# Reading a thioredoxin surface through swaps in a minibinder

The surface covered by this 80-residue minibinder is a patch of tryptophans, proline and cysteine, bordered by a loop that carries a lysine. It belongs to the target, a thiol reductase thioredoxin from Halomonadaceae.

Target sequence: MTIDYTTDEPDRESLRDITGPAVVEFGAPWCPWCQAAQPLIAEAFEGLDDLPYFRIEDGKGRPLGRAFGVKLWPTLIFLRDGEEVARCVRPESAEPLQQALAKIVTSP

Starting binder: QPPFAGYPEEAARFLRVLSGRMAEFRRRGVALVDANPGISVEEAARRANREVFGEDLEENEVEAKMAVIEVELARRRAAQ

Computed backbone of the complex, before any changes:
Amino acid sequence: MTIDYTTDEPDRESLRDITGPAVVEFGAPWCPWCQAAQPLIAEAFEGLDDLPYFRIEDGKGRPLGRAFGVKLWPTLIFLRDGEEVARCVRPESAEPLQQALAKIVTSP
Amino acid sequence: QPPFAGYPEEAARFLRVLSGRMAEFRRRGVALVDANPGISVEEAARRANREVFGEDLEENEVEAKMAVIEVELARRRAAQ
């Protein structure tokens, strides 16, 4: 297994309790686009080792992906104080990820 | 929608080591495309899912499971 997706997902409410920035990635280890996105994510998230990051396996009947309306993989949800402020769906470069990160990790 | 002409080579390499039910799903999906001229990859994925997992393909899995089949089809075309 080359991507560490957890099947033990947090409740949506647990994510609402996180103060500050957090990111939730939805996907599956067998998904080709999820594999392709990993080097782009690594590039965009360089130096953000303290950023809470949840890598969640999505699939049939998985409630967290349904709570965020995830339809395509990978989807990254960018949270500030537990609220979604941006998302990236099937990123093809690091740039859209960096733009979304700027909305949660930098001050206006 | 653009075709998957440009999906990453890393994804293609990873799918070659797929095992278990997902490997069976891939084999069956490719076989359905090969055996049924004009079948869409989506329809092949739905049939393969029914055959391998015994259930209808969930809408949130459609695009990813199509991609598993499409990457393997593209790999085979490049090898011909």

The binder's fourth helix lies across target Trp30, Cys31, Pro32, Trp33 and Trp73, with its first two helices alongside. Every structure and effect on binding here comes from computation, with no experiment behind it. Each trial makes one or more swaps in the incumbent, the best design so far, and is compared with it.

## Trial 1: proline 8 to leucine, glutamate 10 to methionine, valine 68 to methionine

Together, these swaps score far below the starting design. In the first helix, Pro8 rests against target Ala36 and Glu10 grazes target Pro39, while Val68 in the fourth helix meets target Trp30 and Pro32. The variant cannot be placed reliably, and no single swap can be blamed.

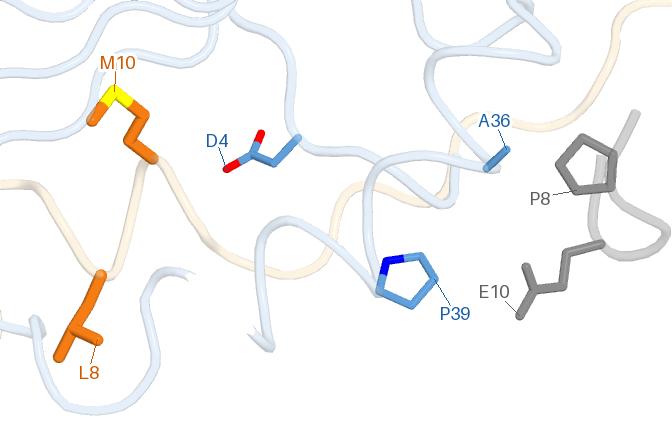
Glutamate 10 to methionine and proline 8 to leucine, overlaid on the earlier pose, with old side chains gray, new ones orange, and target Asp4, Ala36 and Pro39 blue. The close-ups each come from a single predicted structure, whose polar contacts are dashed; the description keeps to bonds found in a majority of the models.

## Trial 2: phenylalanine 14 to glutamine, methionine 22 to leucine, glutamate 61 to valine

The calculation strongly disfavors this trio. Binder Phe14 and Met22 both touch target Trp30, and Glu61 lies against target Trp73. Disturbing the cover on both rings may explain why no dependable arrangement emerges.

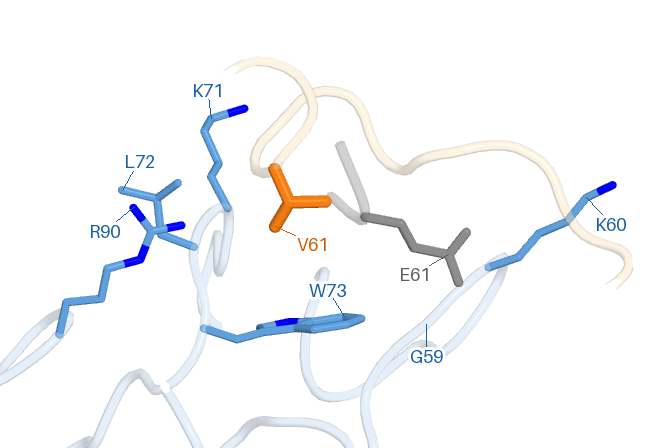
Glutamate 61 to valine, overlaid on the earlier pose, with target Gly59, Lys60 and Trp73.

## Trial 3: proline 8 to serine

Serine here is inferior by the score. Proline's contact with target Ala36 disappears and nothing steady replaces it, suggesting that the nonpolar ring suits alanine's methyl group better than a small hydroxyl does.

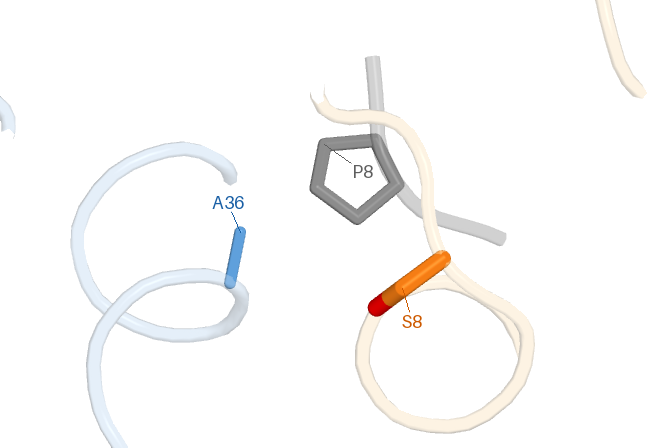
Proline 8 to serine beside target Ala36.

## Trial 4: asparagine 60 to tyrosine

The tyrosine variant scores below the incumbent. Asn60, in the fourth helix, hydrogen-bonds to the backbone of target Gly59. Tyrosine bonds to the backbone of target Lys60 instead and spreads over Gly59, Arg66, Lys71 and Trp73. However, binder Glu58 loses target Lys60 and binder Val71 loses target Pro32, so accommodating the ring may shift the binder.

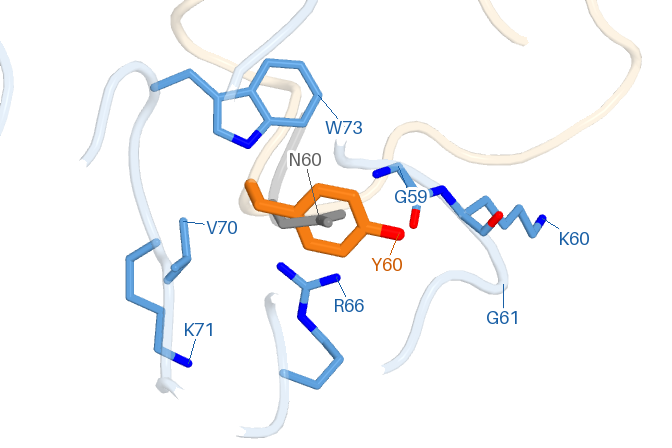
Asparagine 60 to tyrosine among target Gly59, Lys60, Arg66, Lys71 and Trp73.

## Trial 5: glycine 38 to serine

This swap scores about level with the starting design, which remains the incumbent. Neither residue at this loop position keeps in contact with the target. Binder Tyr7 newly meets target Trp33, to no evident advantage.

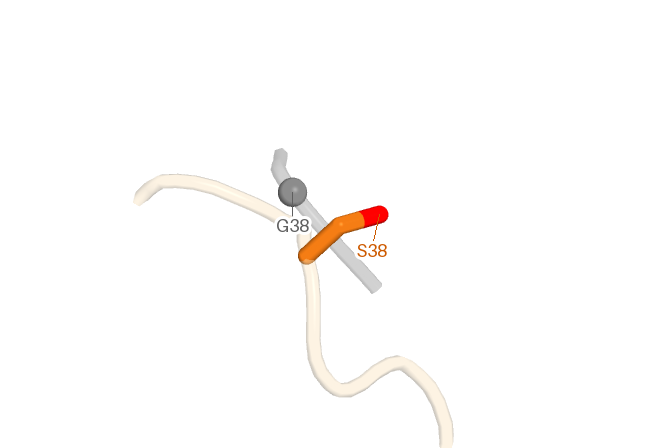
Glycine 38 to serine, with no target residue close enough to draw.

## Trial 6: glutamate 63 to aspartate

Aspartate is superior by the score and is carried forward. Glu63, in the fourth helix, leans on target Trp33 and Leu72. Aspartate keeps Leu72, gives up Trp33 and forms a salt bridge with target Arg90. Being one carbon shorter apparently puts the negative charge where the arginine can pair with it.

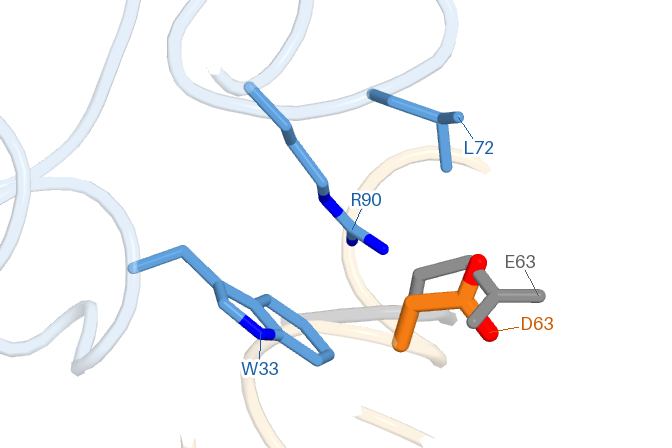
Glutamate 63 to aspartate with target Trp33, Leu72 and Arg90.

## Trial 7: aspartate 63 to phenylalanine

Phenylalanine scores far below the new incumbent. The acid that paired with target Arg90 is gone, and the binder's placement becomes uncertain. Lost charge, added bulk beside target Leu72, or both could be responsible.

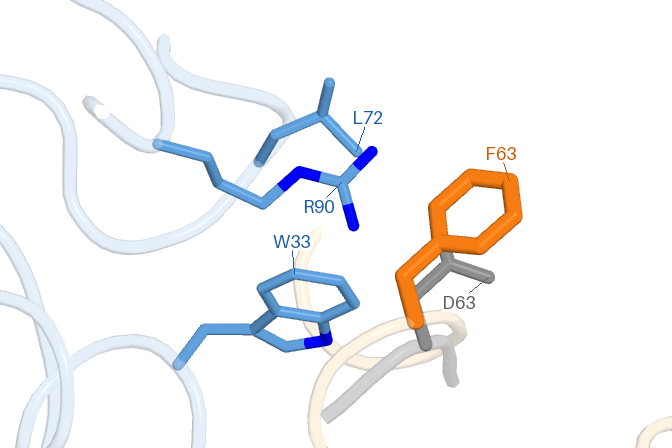
Aspartate 63 to phenylalanine near target Trp33, Leu72 and Arg90.

## Trial 8: glutamate 55 to aspartate

The score is essentially unchanged, so Glu55 stays. Either acid forms a salt bridge with target Lys60, perhaps because this binder loop can absorb the difference in length.

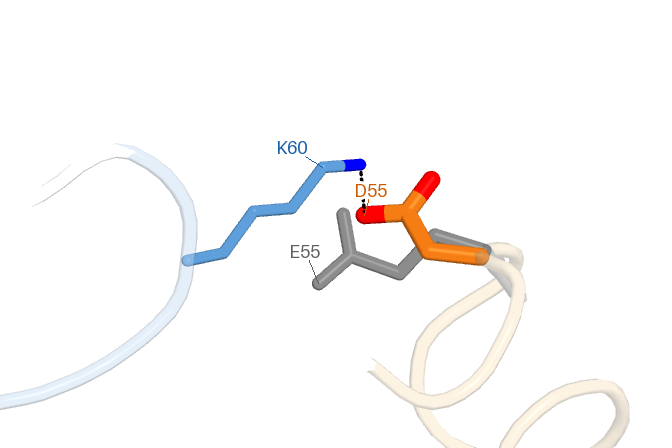
Glutamate 55 to aspartate beside target Lys60.

## Trial 9: phenylalanine 14 to asparagine, glutamate 55 to tryptophan, alanine 64 to valine

This combination is heavily disfavored by the calculation. It removes an aromatic neighbor of target Trp30, takes away the acid facing target Lys60, and enlarges a residue tucked against target Trp30, Cys31 and Trp73. Any of these could account for the lack of a convincing complex.

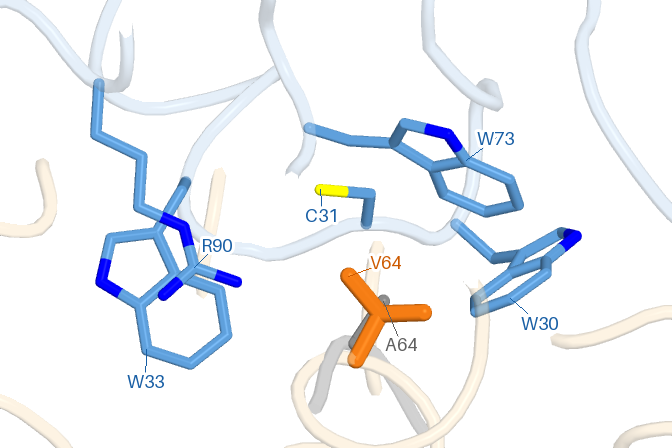
Alanine 64 to valine among target Trp30, Cys31, Trp33 and Trp73.

## Trial 10: phenylalanine 14 to isoleucine, asparagine 60 to glutamine, valine 68 to leucine

By the score, the result is far inferior. Binder Phe14 and Val68 cover target Trp30 and Pro32, while Asn60 bonds to target Gly59. The swaps preserve broad chemical character, yet the binder has no trustworthy position, hinting that shape matters in at least one of these places.

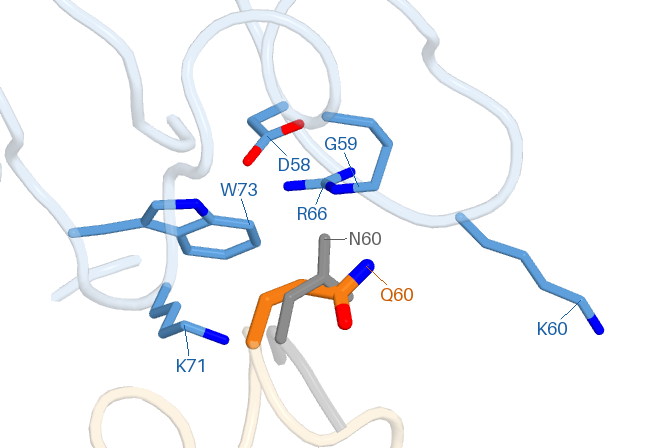
Asparagine 60 to glutamine near target Asp58, Gly59, Lys60 and Trp73.

## Trial 11: glutamate 61 to tryptophan

The calculation sharply disfavors tryptophan. Glu61 extends from the fourth helix to lie along target Trp73, and there may be no room for a rigid double ring. The variant's own contacts are too uncertain to read.

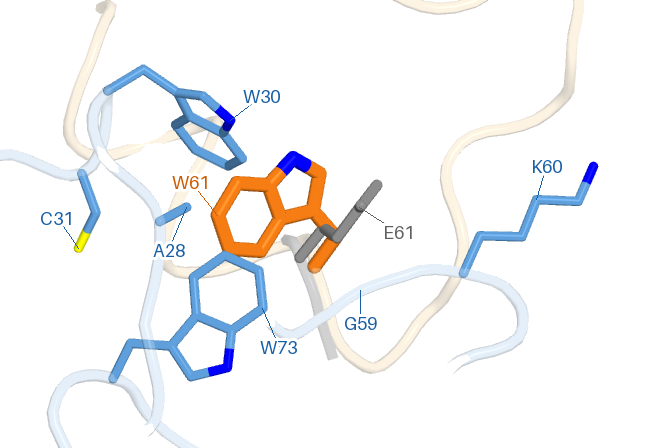
Glutamate 61 to tryptophan, overlaid on the earlier pose, with target Trp30, Gly59, Lys60 and Trp73.

## Trial 12: glutamate 58 to leucine

Leucine scores far below the incumbent. Glu58 sits in a binder loop against target Lys60, and after the swap the model cannot settle on a complex. An acid probably suits that positive neighborhood better than a hydrocarbon, although Glu58 shows no salt bridge.

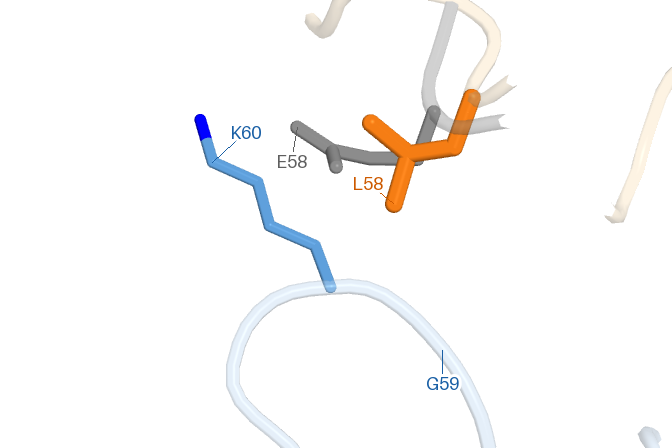
Glutamate 58 to leucine, overlaid on the earlier pose, beside target Gly59 and Lys60.

## Trial 13: aspartate 63 to asparagine

Asparagine is far inferior by the score and leaves the docking in doubt. It nearly matches aspartate in size, but its neutral amide cannot form a salt bridge with target Arg90. Taken with glutamate and phenylalanine, this suggests that position 63 needs both negative charge and short reach.

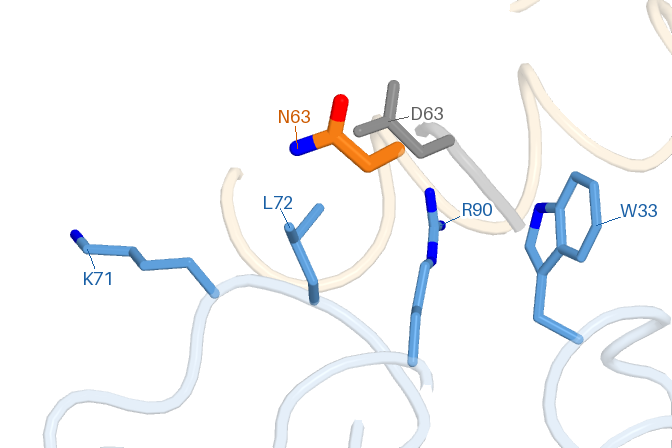
Aspartate 63 to asparagine with target Trp33, Lys71, Leu72 and Arg90.

## Trial 14: proline 2 to leucine, valine 17 to glutamine, alanine 64 to glycine

These swaps are strongly favored by the calculation, and all three enter the incumbent. Loop position 2 still only brushes target Trp33, and position 17 in the first helix still meets target Met1. Ala64 nestled against target Trp30, Cys31 and Trp73, whereas glycine merely skims Trp30 through Trp33.

Elsewhere, binder Phe14 gains target Met1, and target Trp30 picks up binder Glu61 while losing Val68. These shifts do not clearly explain so large a gain, and no swap can take the credit alone.

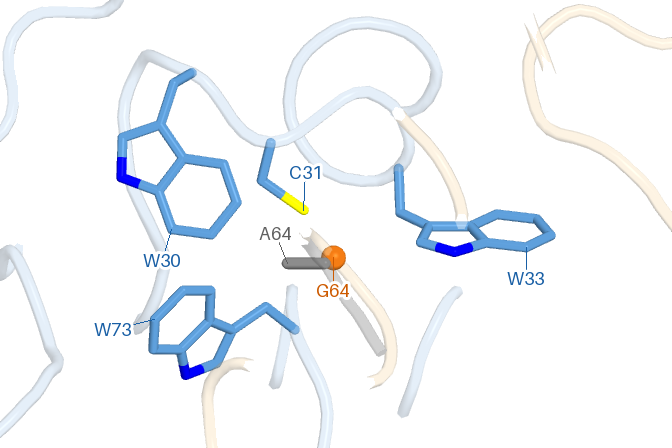
Alanine 64 to glycine among target Trp30, Cys31, Trp33 and Trp73.

## Trial 15: methionine 22 to tyrosine, valine 41 to serine, glycine 64 to alanine

This set scores above the incumbent and replaces it. In the second helix, Tyr22 keeps methionine's contact with target Trp30 and adds a hydrogen bond to it. Ala64 again fits against target Trp30, Cys31 and Trp73, while position 41 in the third helix has no lasting target contact before or after. The new bond and the restored methyl could each help, but this trial cannot separate the swaps.

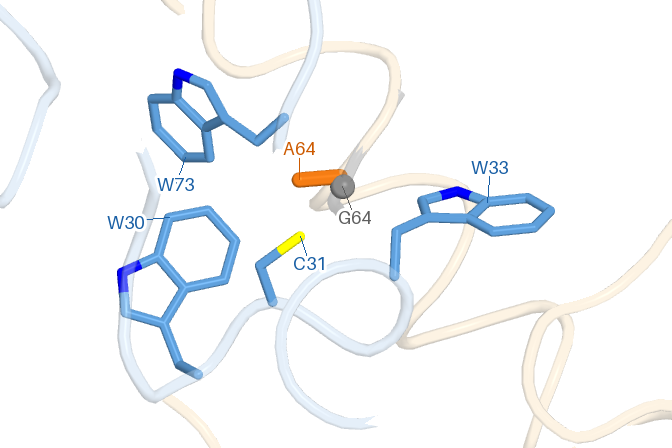
Glycine 64 to alanine among target Trp30, Cys31, Trp33 and Trp73.

## Trial 16: alanine 64 to lysine

With lysine, the design scores far below the incumbent and yields no credible complex. The space bounded by target Trp30, Cys31 and Trp73 accepts a methyl group but is probably too tight and nonpolar for a long, charged chain.

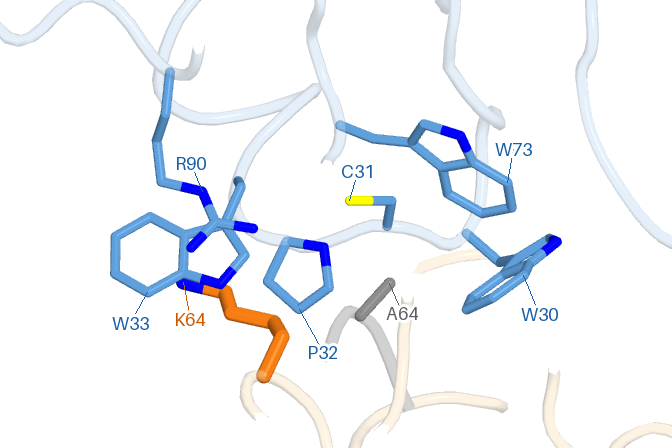
Alanine 64 to lysine, overlaid on the earlier pose, with target Trp30, Cys31, Trp33 and Trp73.

## Trial 17: glutamate 61 to threonine

Threonine is disfavored by the calculation. In this incumbent, Glu61 touches target Trp30, Gly59 and Trp73 and hydrogen-bonds to the backbone of target Lys60. Threonine retains only Trp73. Given the earlier result with tryptophan, the position seems to suit a long, slender, polar side chain.

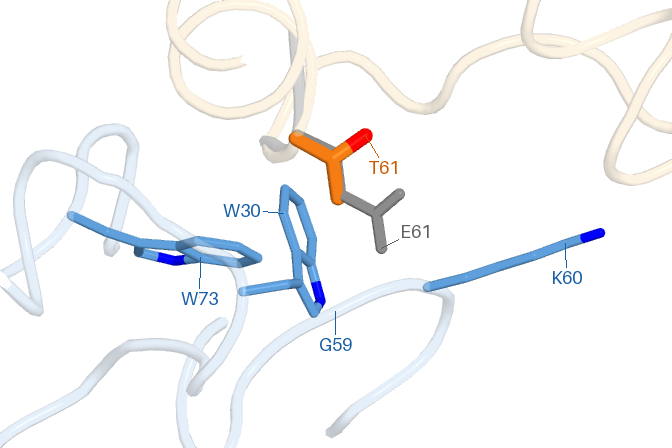
Glutamate 61 to threonine near target Trp30, Gly59, Lys60 and Trp73.

## Trial 18: tyrosine 22 to methionine

Returning to methionine is inferior by the score, so Tyr22 stays. Methionine still lies against target Trp30, but the hydrogen bond is lost, and a regained contact between binder Gln17 and target Met1 does not compensate. This swap isolates a predicted benefit of tyrosine, plausibly from its hydrogen bond and aromatic ring.

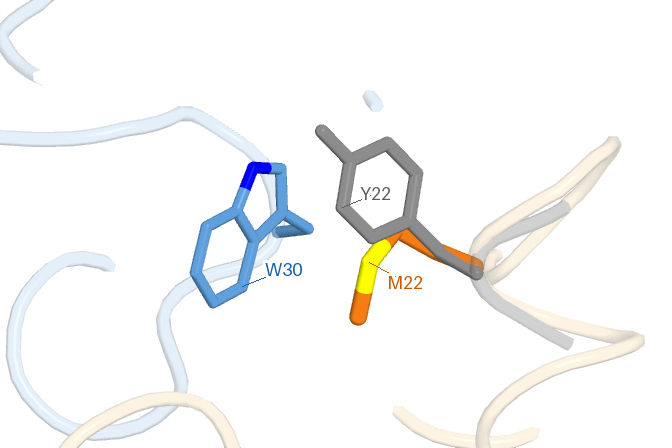
Tyrosine 22 to methionine beside target Trp30.

## The best design and what the target wants

The design from trial 15 ranks highest and scores far above the start, with a confidently predicted interface. It carries proline 2 to leucine, valine 17 to glutamine, methionine 22 to tyrosine, valine 41 to serine and glutamate 63 to aspartate.

Final binder: QLPFAGYPEEAARFLRQLSGRYAEFRRRGVALVDANPGISSEEAARRANREVFGEDLEENEVDAKMAVIEVELARRRAAQ

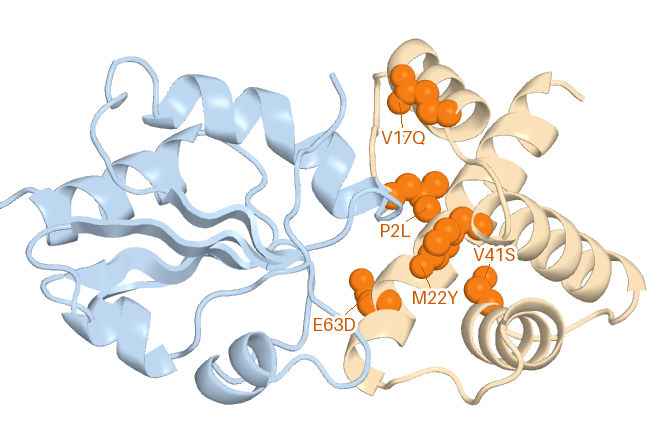
The whole final complex, with the target pale blue, the binder pale orange and side chains that differ from the start as orange spheres.

The predictions favor a binder that fits closely around target Trp30 and Pro32. Tyrosine at position 22 both covers and hydrogen-bonds to Trp30, and position 64 appears to need a small residue, alanine or glycine. Binder Phe14, Leu18, Ala67, Val68 and Val71 add nonpolar cover, though none is tested alone. The individual worth of binder Leu2, Gln17 and Ser41 is likewise unresolved.

Around that core, the predictions favor polar side chains of suitable reach: aspartate at 63 for target Arg90, asparagine at 60 and glutamate at 61 for the backbone of target Gly59 and Lys60, and glutamate at 58 with either acid at 55 beside that lysine. They advise against serine in place of Pro8, a neutral residue at 63, leucine at 58, large rings at 60 or 61, a short side chain at 61 and a long, charged one at 64.